# Nanobody substitutions against a bacterial cytidine deaminase

The starting design was a nanobody set against two helices and a strand of a bacterial cytidine deaminase. Every structure and effect described here was computed, and none comes from a binding measurement.

Target: MSEDLDMELIKAAREVREVAYAPYSGFQVGSALRARSGRIFTGCNVENSSYGLTICAERVALSKAVSEGECEFDSIAVCAPGAPTPCGACRQVLNEFCSDIVIFLVDPQETPVGRVTLKQLLPSAFDGSFLEPAS

Starting nanobody: QVQLQESGGGLVQAGGSLRLSCAASGSTSGIMSVDWDRQAPGKQRELVATINSGGSTNYADSVKGRFTISRDNAKNTVYLQMNSLKPEDTAVYYCNALTRETVWEVKVYWGQGTQVTVSS

Here is the predicted structure of the unmutated complex.
Amino acid sequence: MSEDLDMELIKAAREVREVAYAPYSGFQVGSALRARSGRIFTGCNVENSSYGLTICAERVALSKAVSEGECEFDSIAVCAPGAPTPCGACRQVLNEFCSDIVIFLVDPQETPVGRVTLKQLLPSAFDGSFLEPAS
Amino acid sequence: QVQLQESGGGLVQAGGSLRLSCAASGSTSGIMSVDWDRQAPGKQRELVATINSGGSTNYADSVKGRFTISRDNAKNTVYLQMNSLKPEDTAVYYCNALTRETVWEVKVYWGQGTQVTVSS
């Protein structure tokens, strides 16, 4: 069996991208997050004219999932033109909940789907062990 | 709880046409989009066409210009009109519906599939 694409997750990310609020950049992103329970949560980016207040699609999906009691996740799909990898802030936020997670990189118009893991993107992630005092 | 029933598959000669139907029943008000996927023997399932609740459509490159997805809201039915059929279109065709399950959770429901066979 080939490495399984999560077709349901990919479909959800594509659909939610359609409602992204991106009037300043025009760059619409959708994301879908699968909890270990099997439940799926979606989010789209919500831009602000003060760009530091922009919320990325991945964080919206994560916030919804946590708000419904999910704290363990197996995979996430990110759908945007050019199928980009998540930004560094989103990688760090995902790392808070996951030792590793499969990331599907989806272009809204193209069939090929990229597949990476969080460890591939953030191999030396901050994980709290650096905060423990030495003896 | 959404149930999907496909119909309209069959055997057709190359260059011919078929219309597939996907009738939805159950809690259909939460449907956000309906897709047609297909799976040929020994191949992975692939997206063919999608239509969302706002009427926006999208198609795989291999079927653009030949296939048309449409919706009849009164019948809760989505159609796939397949024209200029080719032997490579031979596959089991599945409809599926992305639905809102809770305030934040979504879920995908699948039909059982209908066989389309295009002879040369």

Residues are numbered sequentially along each chain, without an antibody scheme. CDR3 formed much of the interface: Val106 paired its backbone with target Ile40, Trp104 lay against target Phe41, Lys64 and Glu68, and Glu105 formed a salt bridge with target Arg39. Binder Asp35 and Asp37 both met target Lys11.

## N52L + V103N

Asn52 in CDR2 only grazed target Glu15 and Glu18, as Val103 in CDR3 did target Glu68. The design was a much poorer predicted binder. Leu52 rested on target Glu18 and Asn103 stayed peripheral. Framework Trp110 lost its hold on target Glu8, which may have contributed, although the contacts hardly explain so large a drop.

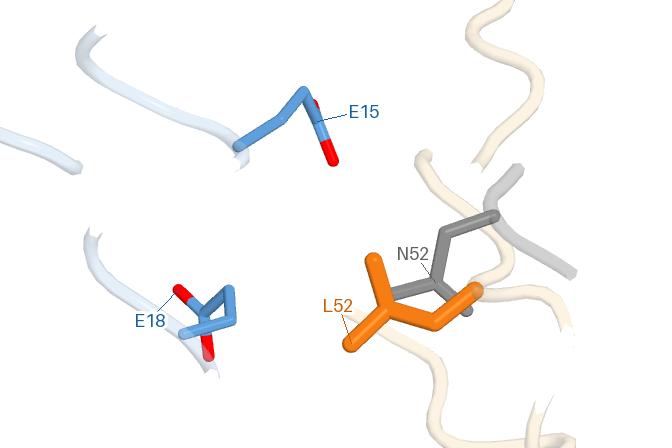
N52L near target Glu15 and Glu18, with the old side chain gray, the new one orange and target residues blue. Here and below, any dashes link polar atoms that lie close in one sampled model; the text goes by what most predictions agree on, which may be fewer bonds.

## D35E + N52K

Asp35 in CDR1 paired with target Lys11, while Asn52 made little contact. These substitutions were predicted to diminish binding. Glu35 bridged to target Lys11 and Arg14, and Lys52 to target Glu18. However, the longer acid also approached target Glu15, and Trp110 again lost target Glu8, perhaps outweighing the added salt bridges.

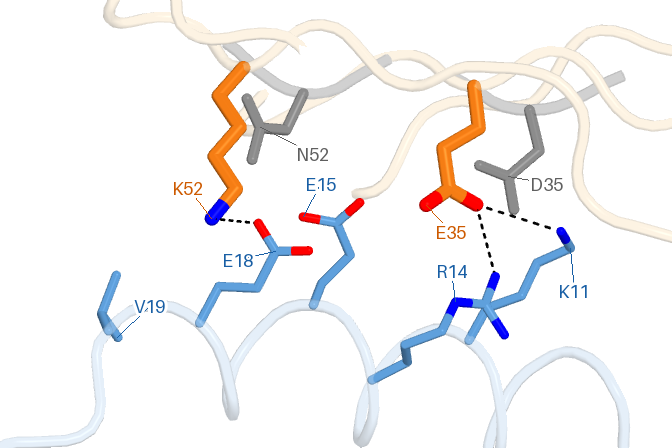
D35E + N52K with target Lys11, Arg14, Glu15 and Glu18.

## S33R + W104H

Ser33 in CDR1 touched target Glu15, and Trp104 covered target Phe41, Lys64 and Glu68. The design was predicted to bind worse. Arg33 gained a salt bridge to target Glu15 and His104 kept the same neighbours, so the smaller, more polar ring may simply have covered that patch less well.

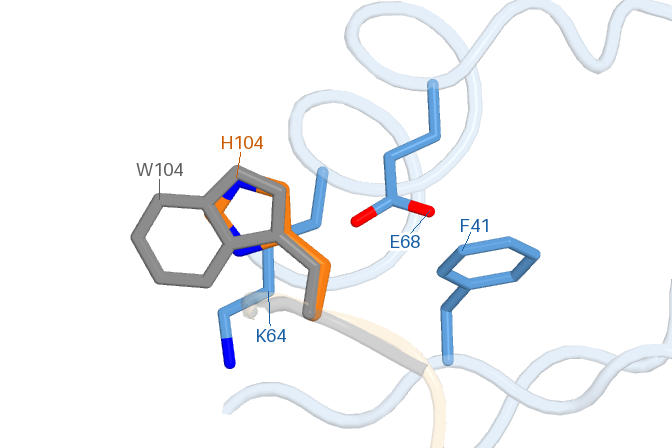
W104H with target Phe41, Lys64 and Glu68.

## N58T + E105D

Asn58 in CDR2 brushed target Pro108 and Gln109; Glu105 lay on target Arg39 and Phe41. The pair was predicted to be severely damaging. The nanobody could not be placed reliably, leaving the cause open, though a shorter acid might reach the arginine less easily.

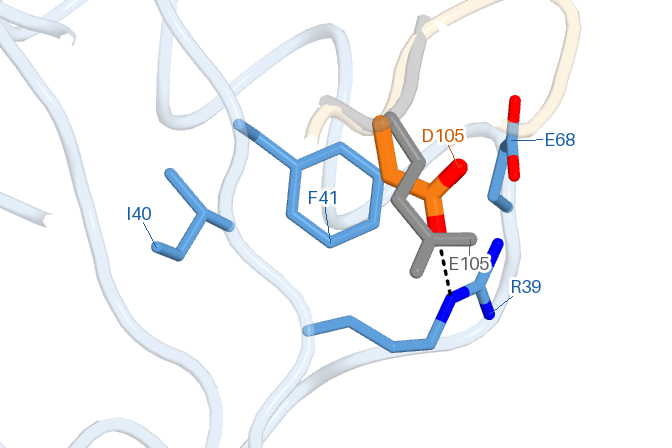
E105D with target Arg39, Phe41 and Glu68.

## N96D + E105W

In CDR3, Asn96 leaned on target Lys11 and Glu105 paired with target Arg39. Replacing both was predicted to destabilize the complex greatly. Asp96 gained a salt bridge to the lysine, but Trp105 could form none with the arginine. Binder Thr102 and the Trp104 backbone also lost hydrogen bonds to target Glu68, suggesting a displaced loop.

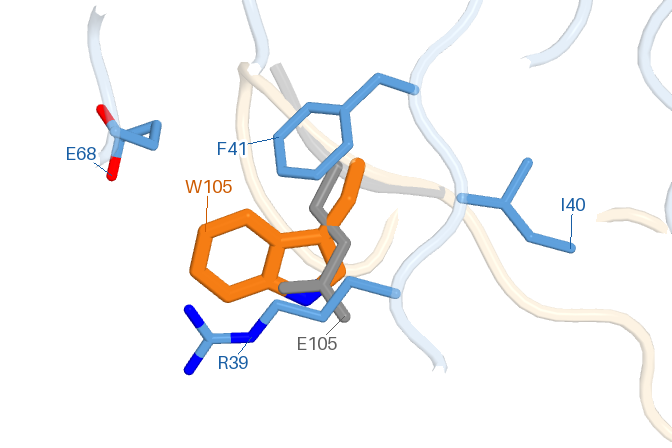
E105W with target Arg39, Phe41 and Glu68.

## N52Q + L98P

Asn52 sat at the rim of the interface, while Leu98 in CDR3 rested on target Ala12 and Glu15. This design was predicted to bind far worse, and its position was uncertain. Proline restricts the backbone and removes an amide hydrogen, so it may have distorted CDR3.

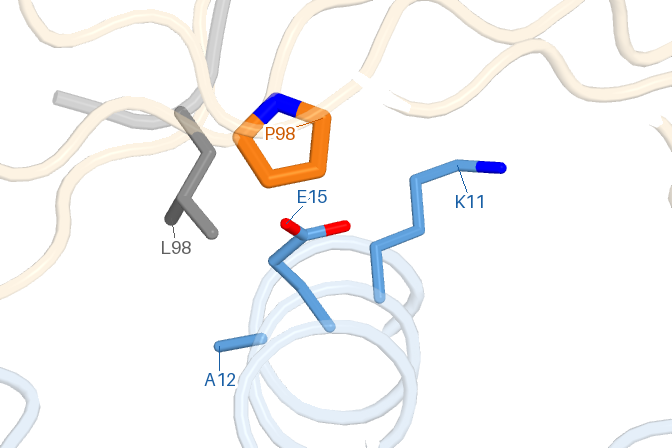
L98P with target Lys11, Ala12 and Glu15.

## S33Y + W104M

Ser33 lay against target Glu15, and Trp104 against the patch around target Phe41. The result was a much poorer predicted binder with no dependable docking. Crowding by tyrosine or loss of the flat ring at 104 could be responsible.

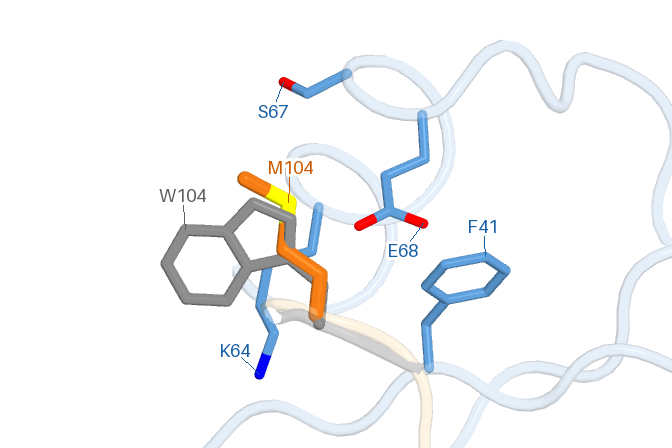
W104M with target Phe41, Lys64, Ser67 and Glu68.

## D35F + W104F

Asp35 offered a countercharge to target Lys11, and Trp104 contacted target Phe41, Lys64 and Glu68. Together the substitutions were predicted to boost binding, and this design became the parent sequence. Phe35 lay along target Lys11 and Glu15, while Phe104 kept the old contacts and added target Ser67. With binder Asp37 still pairing with the lysine, position 35 was probably free to cover the nonpolar stems of those charged residues. Neither substitution was tested alone.

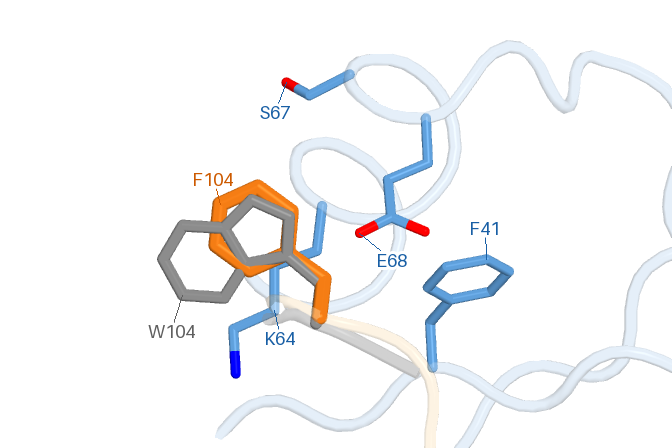
W104F with target Phe41, Lys64, Ser67 and Glu68.

## F35A + F104L

Phe35 covered target Lys11 and Glu15, and Phe104 the target's Phe41 patch. Shrinking both was predicted to diminish binding sharply. No trustworthy placement emerged, plausibly because too much packing surface had been removed.

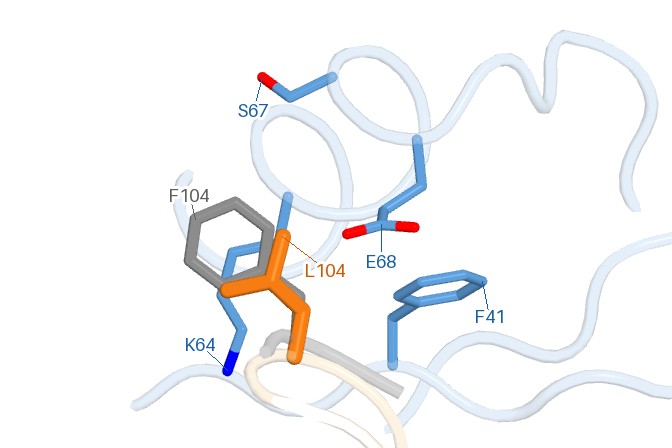
F104L with target Phe41, Lys64, Ser67 and Glu68.

## V103K + E105K

Val103 skimmed target Glu68; Glu105 sat near that acid while pairing with target Arg39. The lysines were predicted to be highly damaging, and the binding geometry was unresolved. Repulsion from the arginine may have exceeded any attraction to the acid.

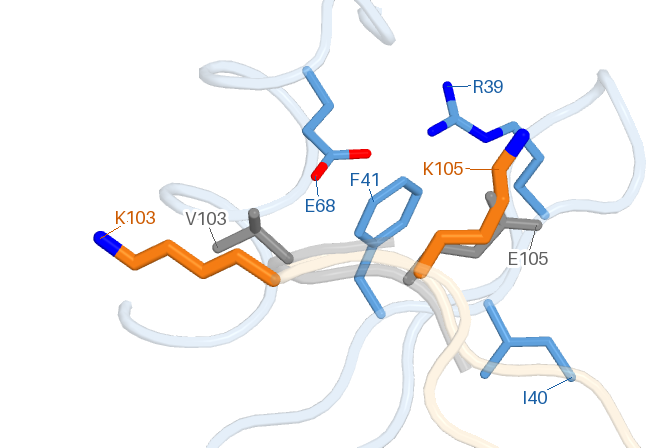
V103K + E105K laid onto the earlier design's pose, with target Arg39, Phe41 and Glu68.

## F35H + E105H

Phe35 rested on target Lys11 and Glu15, and Glu105 on target Arg39 and Phe41. With histidine at both, the nanobody was predicted to bind much worse and could not be docked convincingly. Being polar but mostly neutral, histidine probably replaced neither a hydrophobic ring nor an acid well.

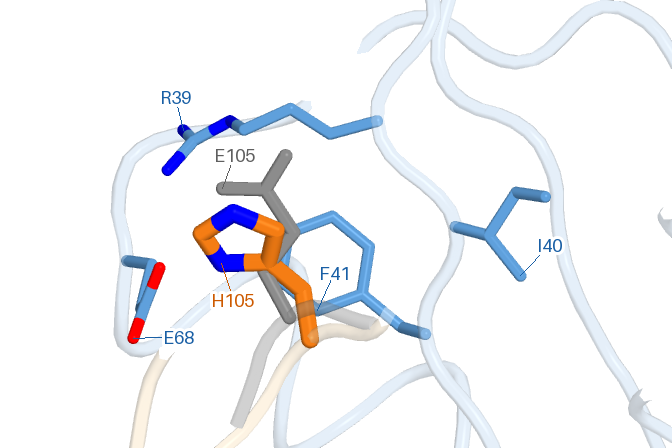
E105H with target Arg39, Phe41 and Glu68.

## N52F + N58Y

In the parent sequence, Asn52 scarcely reached target Glu15 and Asn58 had no consistent partner. The substitutions were predicted to stabilize the complex, and both were carried forward. Phe52 spread across target Arg14, Glu15 and Glu18, while Tyr58 hydrogen-bonded to target Thr111. Binder Met32 and Ser53 also engaged target Glu15, suggesting that CDR1 and CDR2 now fitted the helix more closely.

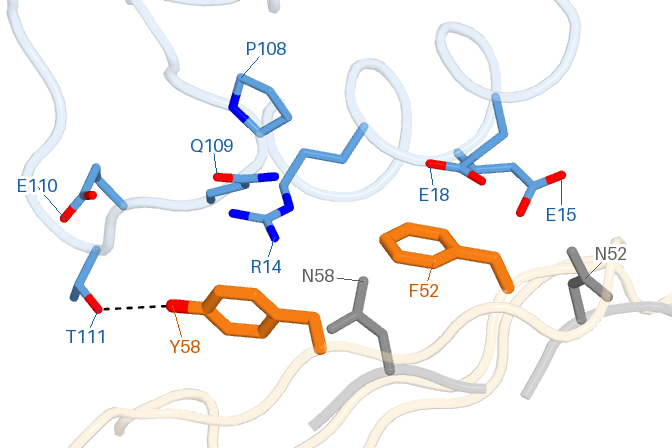
N52F + N58Y with target Arg14, Glu15, Glu18 and Thr111.

## S53I + L98T

Ser53 in CDR2 hydrogen-bonded to target Glu15, and Leu98 touched target Ala12 and Glu15. This design was a far poorer predicted binder, with no reliable structure of the complex. Losing the serine hydroxyl, the leucine's hydrophobic bulk or both could account for that.

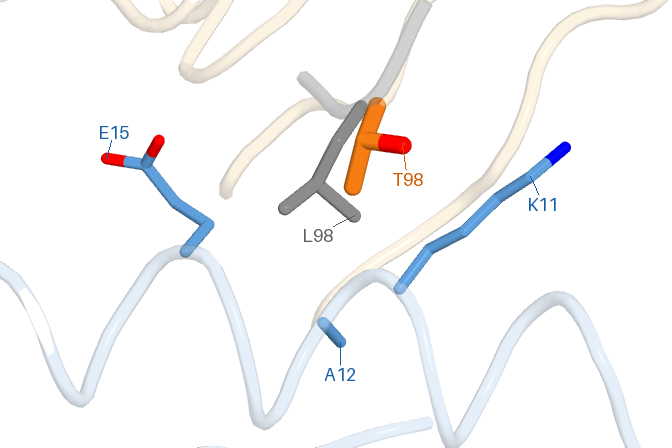
L98T laid onto the earlier design's pose, with target Lys11, Ala12 and Glu15.

## F35D + F52M

Phe35 lay on target Lys11, and Phe52 spanned target Arg14, Glu15 and Glu18. Exchanging these rings was predicted to destabilize the complex strongly. Asp35 recovered its salt bridge, but Met52 packed only against target Glu18, and Tyr58 lost target Thr111. The charge pair apparently could not make up for broad aromatic contact.

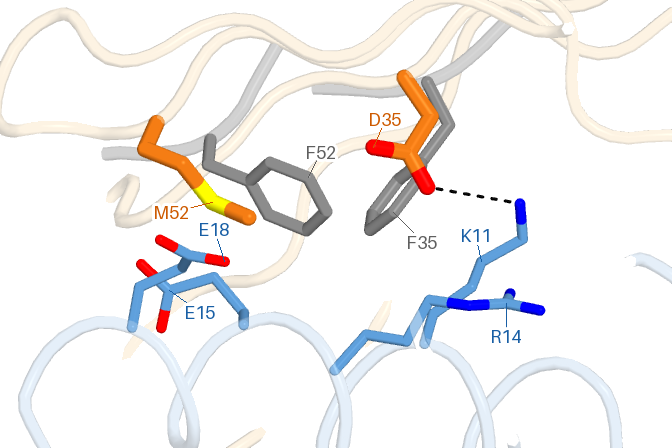
F35D + F52M with target Lys11, Arg14, Glu15 and Glu18.

## S56R + Y58D

In CDR2, Ser56 hydrogen-bonded to target Glu18 and Tyr58 to target Thr111. The charged replacements were predicted to be advantageous and entered the parent sequence. Arg56 formed a salt bridge with target Glu18, and Asp58 with target Arg14. Matching these neighbouring charges seemingly outweighed the closeness of binder Arg56 to target Arg14.

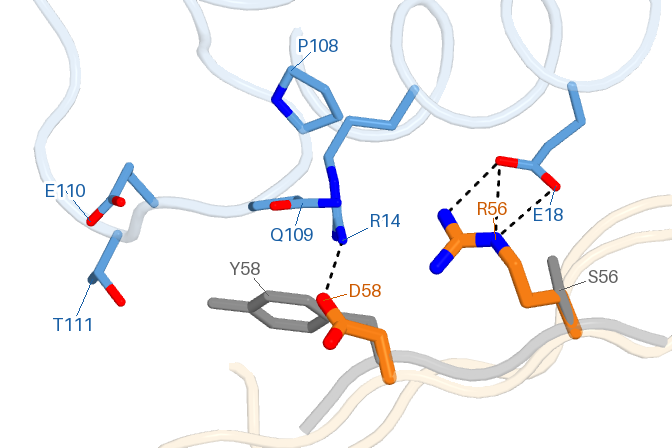
S56R + Y58D with target Arg14, Glu18 and Thr111.

## D58T + E105D

Asp58 paired with target Arg14, and Glu105 with target Arg39. The design was predicted to bind worse than the parent sequence. Thr58 touched target Gln109 instead, and Asp105 kept no stable contact, so the lost salt bridges were a likely cause.

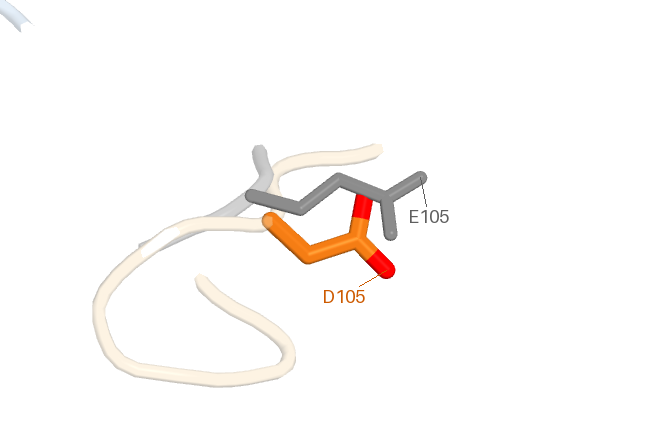
E105D, with the old binder laid onto the new pose and no target residue close enough to draw.

## D58N + E105D

The same acids, facing target Arg14 and Arg39, became an amide and a shorter acid. This was predicted to diminish binding. Here Asp105 kept its salt bridge, whereas Asn58 left target Arg14 and merely brushed target Pro108 and Gln109. That points to the charge at 58, although a cost from E105D cannot be excluded.

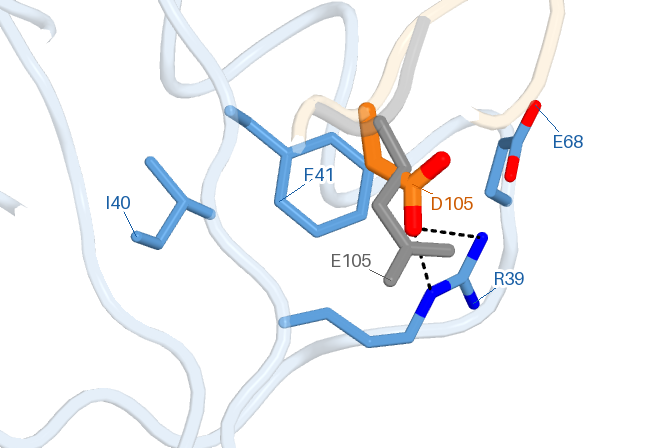
E105D with target Arg39, Ile40, Phe41 and Glu68.

## D35F + N52F + S56R + N58D + W104F

The best design carried these five substitutions. It was a far better predicted binder than the start, with a confidently modelled interface.

Final nanobody: QVQLQESGGGLVQAGGSLRLSCAASGSTSGIMSVFWDRQAPGKQRELVATIFSGGRTDYADSVKGRFTISRDNAKNTVYLQMNSLKPEDTAVYYCNALTRETVFEVKVYWGQGTQVTVSS

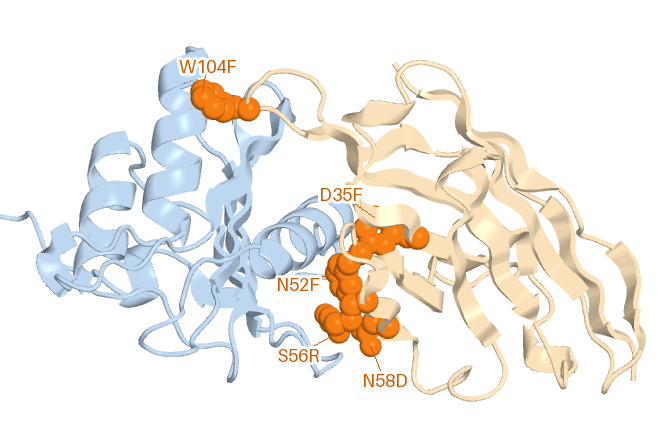
The whole final complex, with the target pale blue, the binder pale orange and side chains that differ from the start as orange spheres.

## What the predictions favored

Along the target helix bearing Lys11, Arg14, Glu15 and Glu18, the predictions favored aromatic packing flanked by matched charges. On the binder, that meant phenylalanine at 35 and 52, acids at 37 and 58, and arginine at 56, supported by small hydrogen-bonding Ser33 and Ser53 and hydrophobic Leu98. At the target strand, they favored phenylalanine at binder position 104, a glutamate at 105 reaching target Arg39, and retention of the Val106 backbone pairing.

Changes to avoid, by the same predictions, included nonaromatic residues or histidine at 35 and 104, proline or threonine at 98, and every replacement tried for Glu105. Substitutions came in pairs, so these single-position preferences remain inferences. Extra salt bridges did not guarantee better predicted binding; they accompanied a gain when the aromatic packing was kept.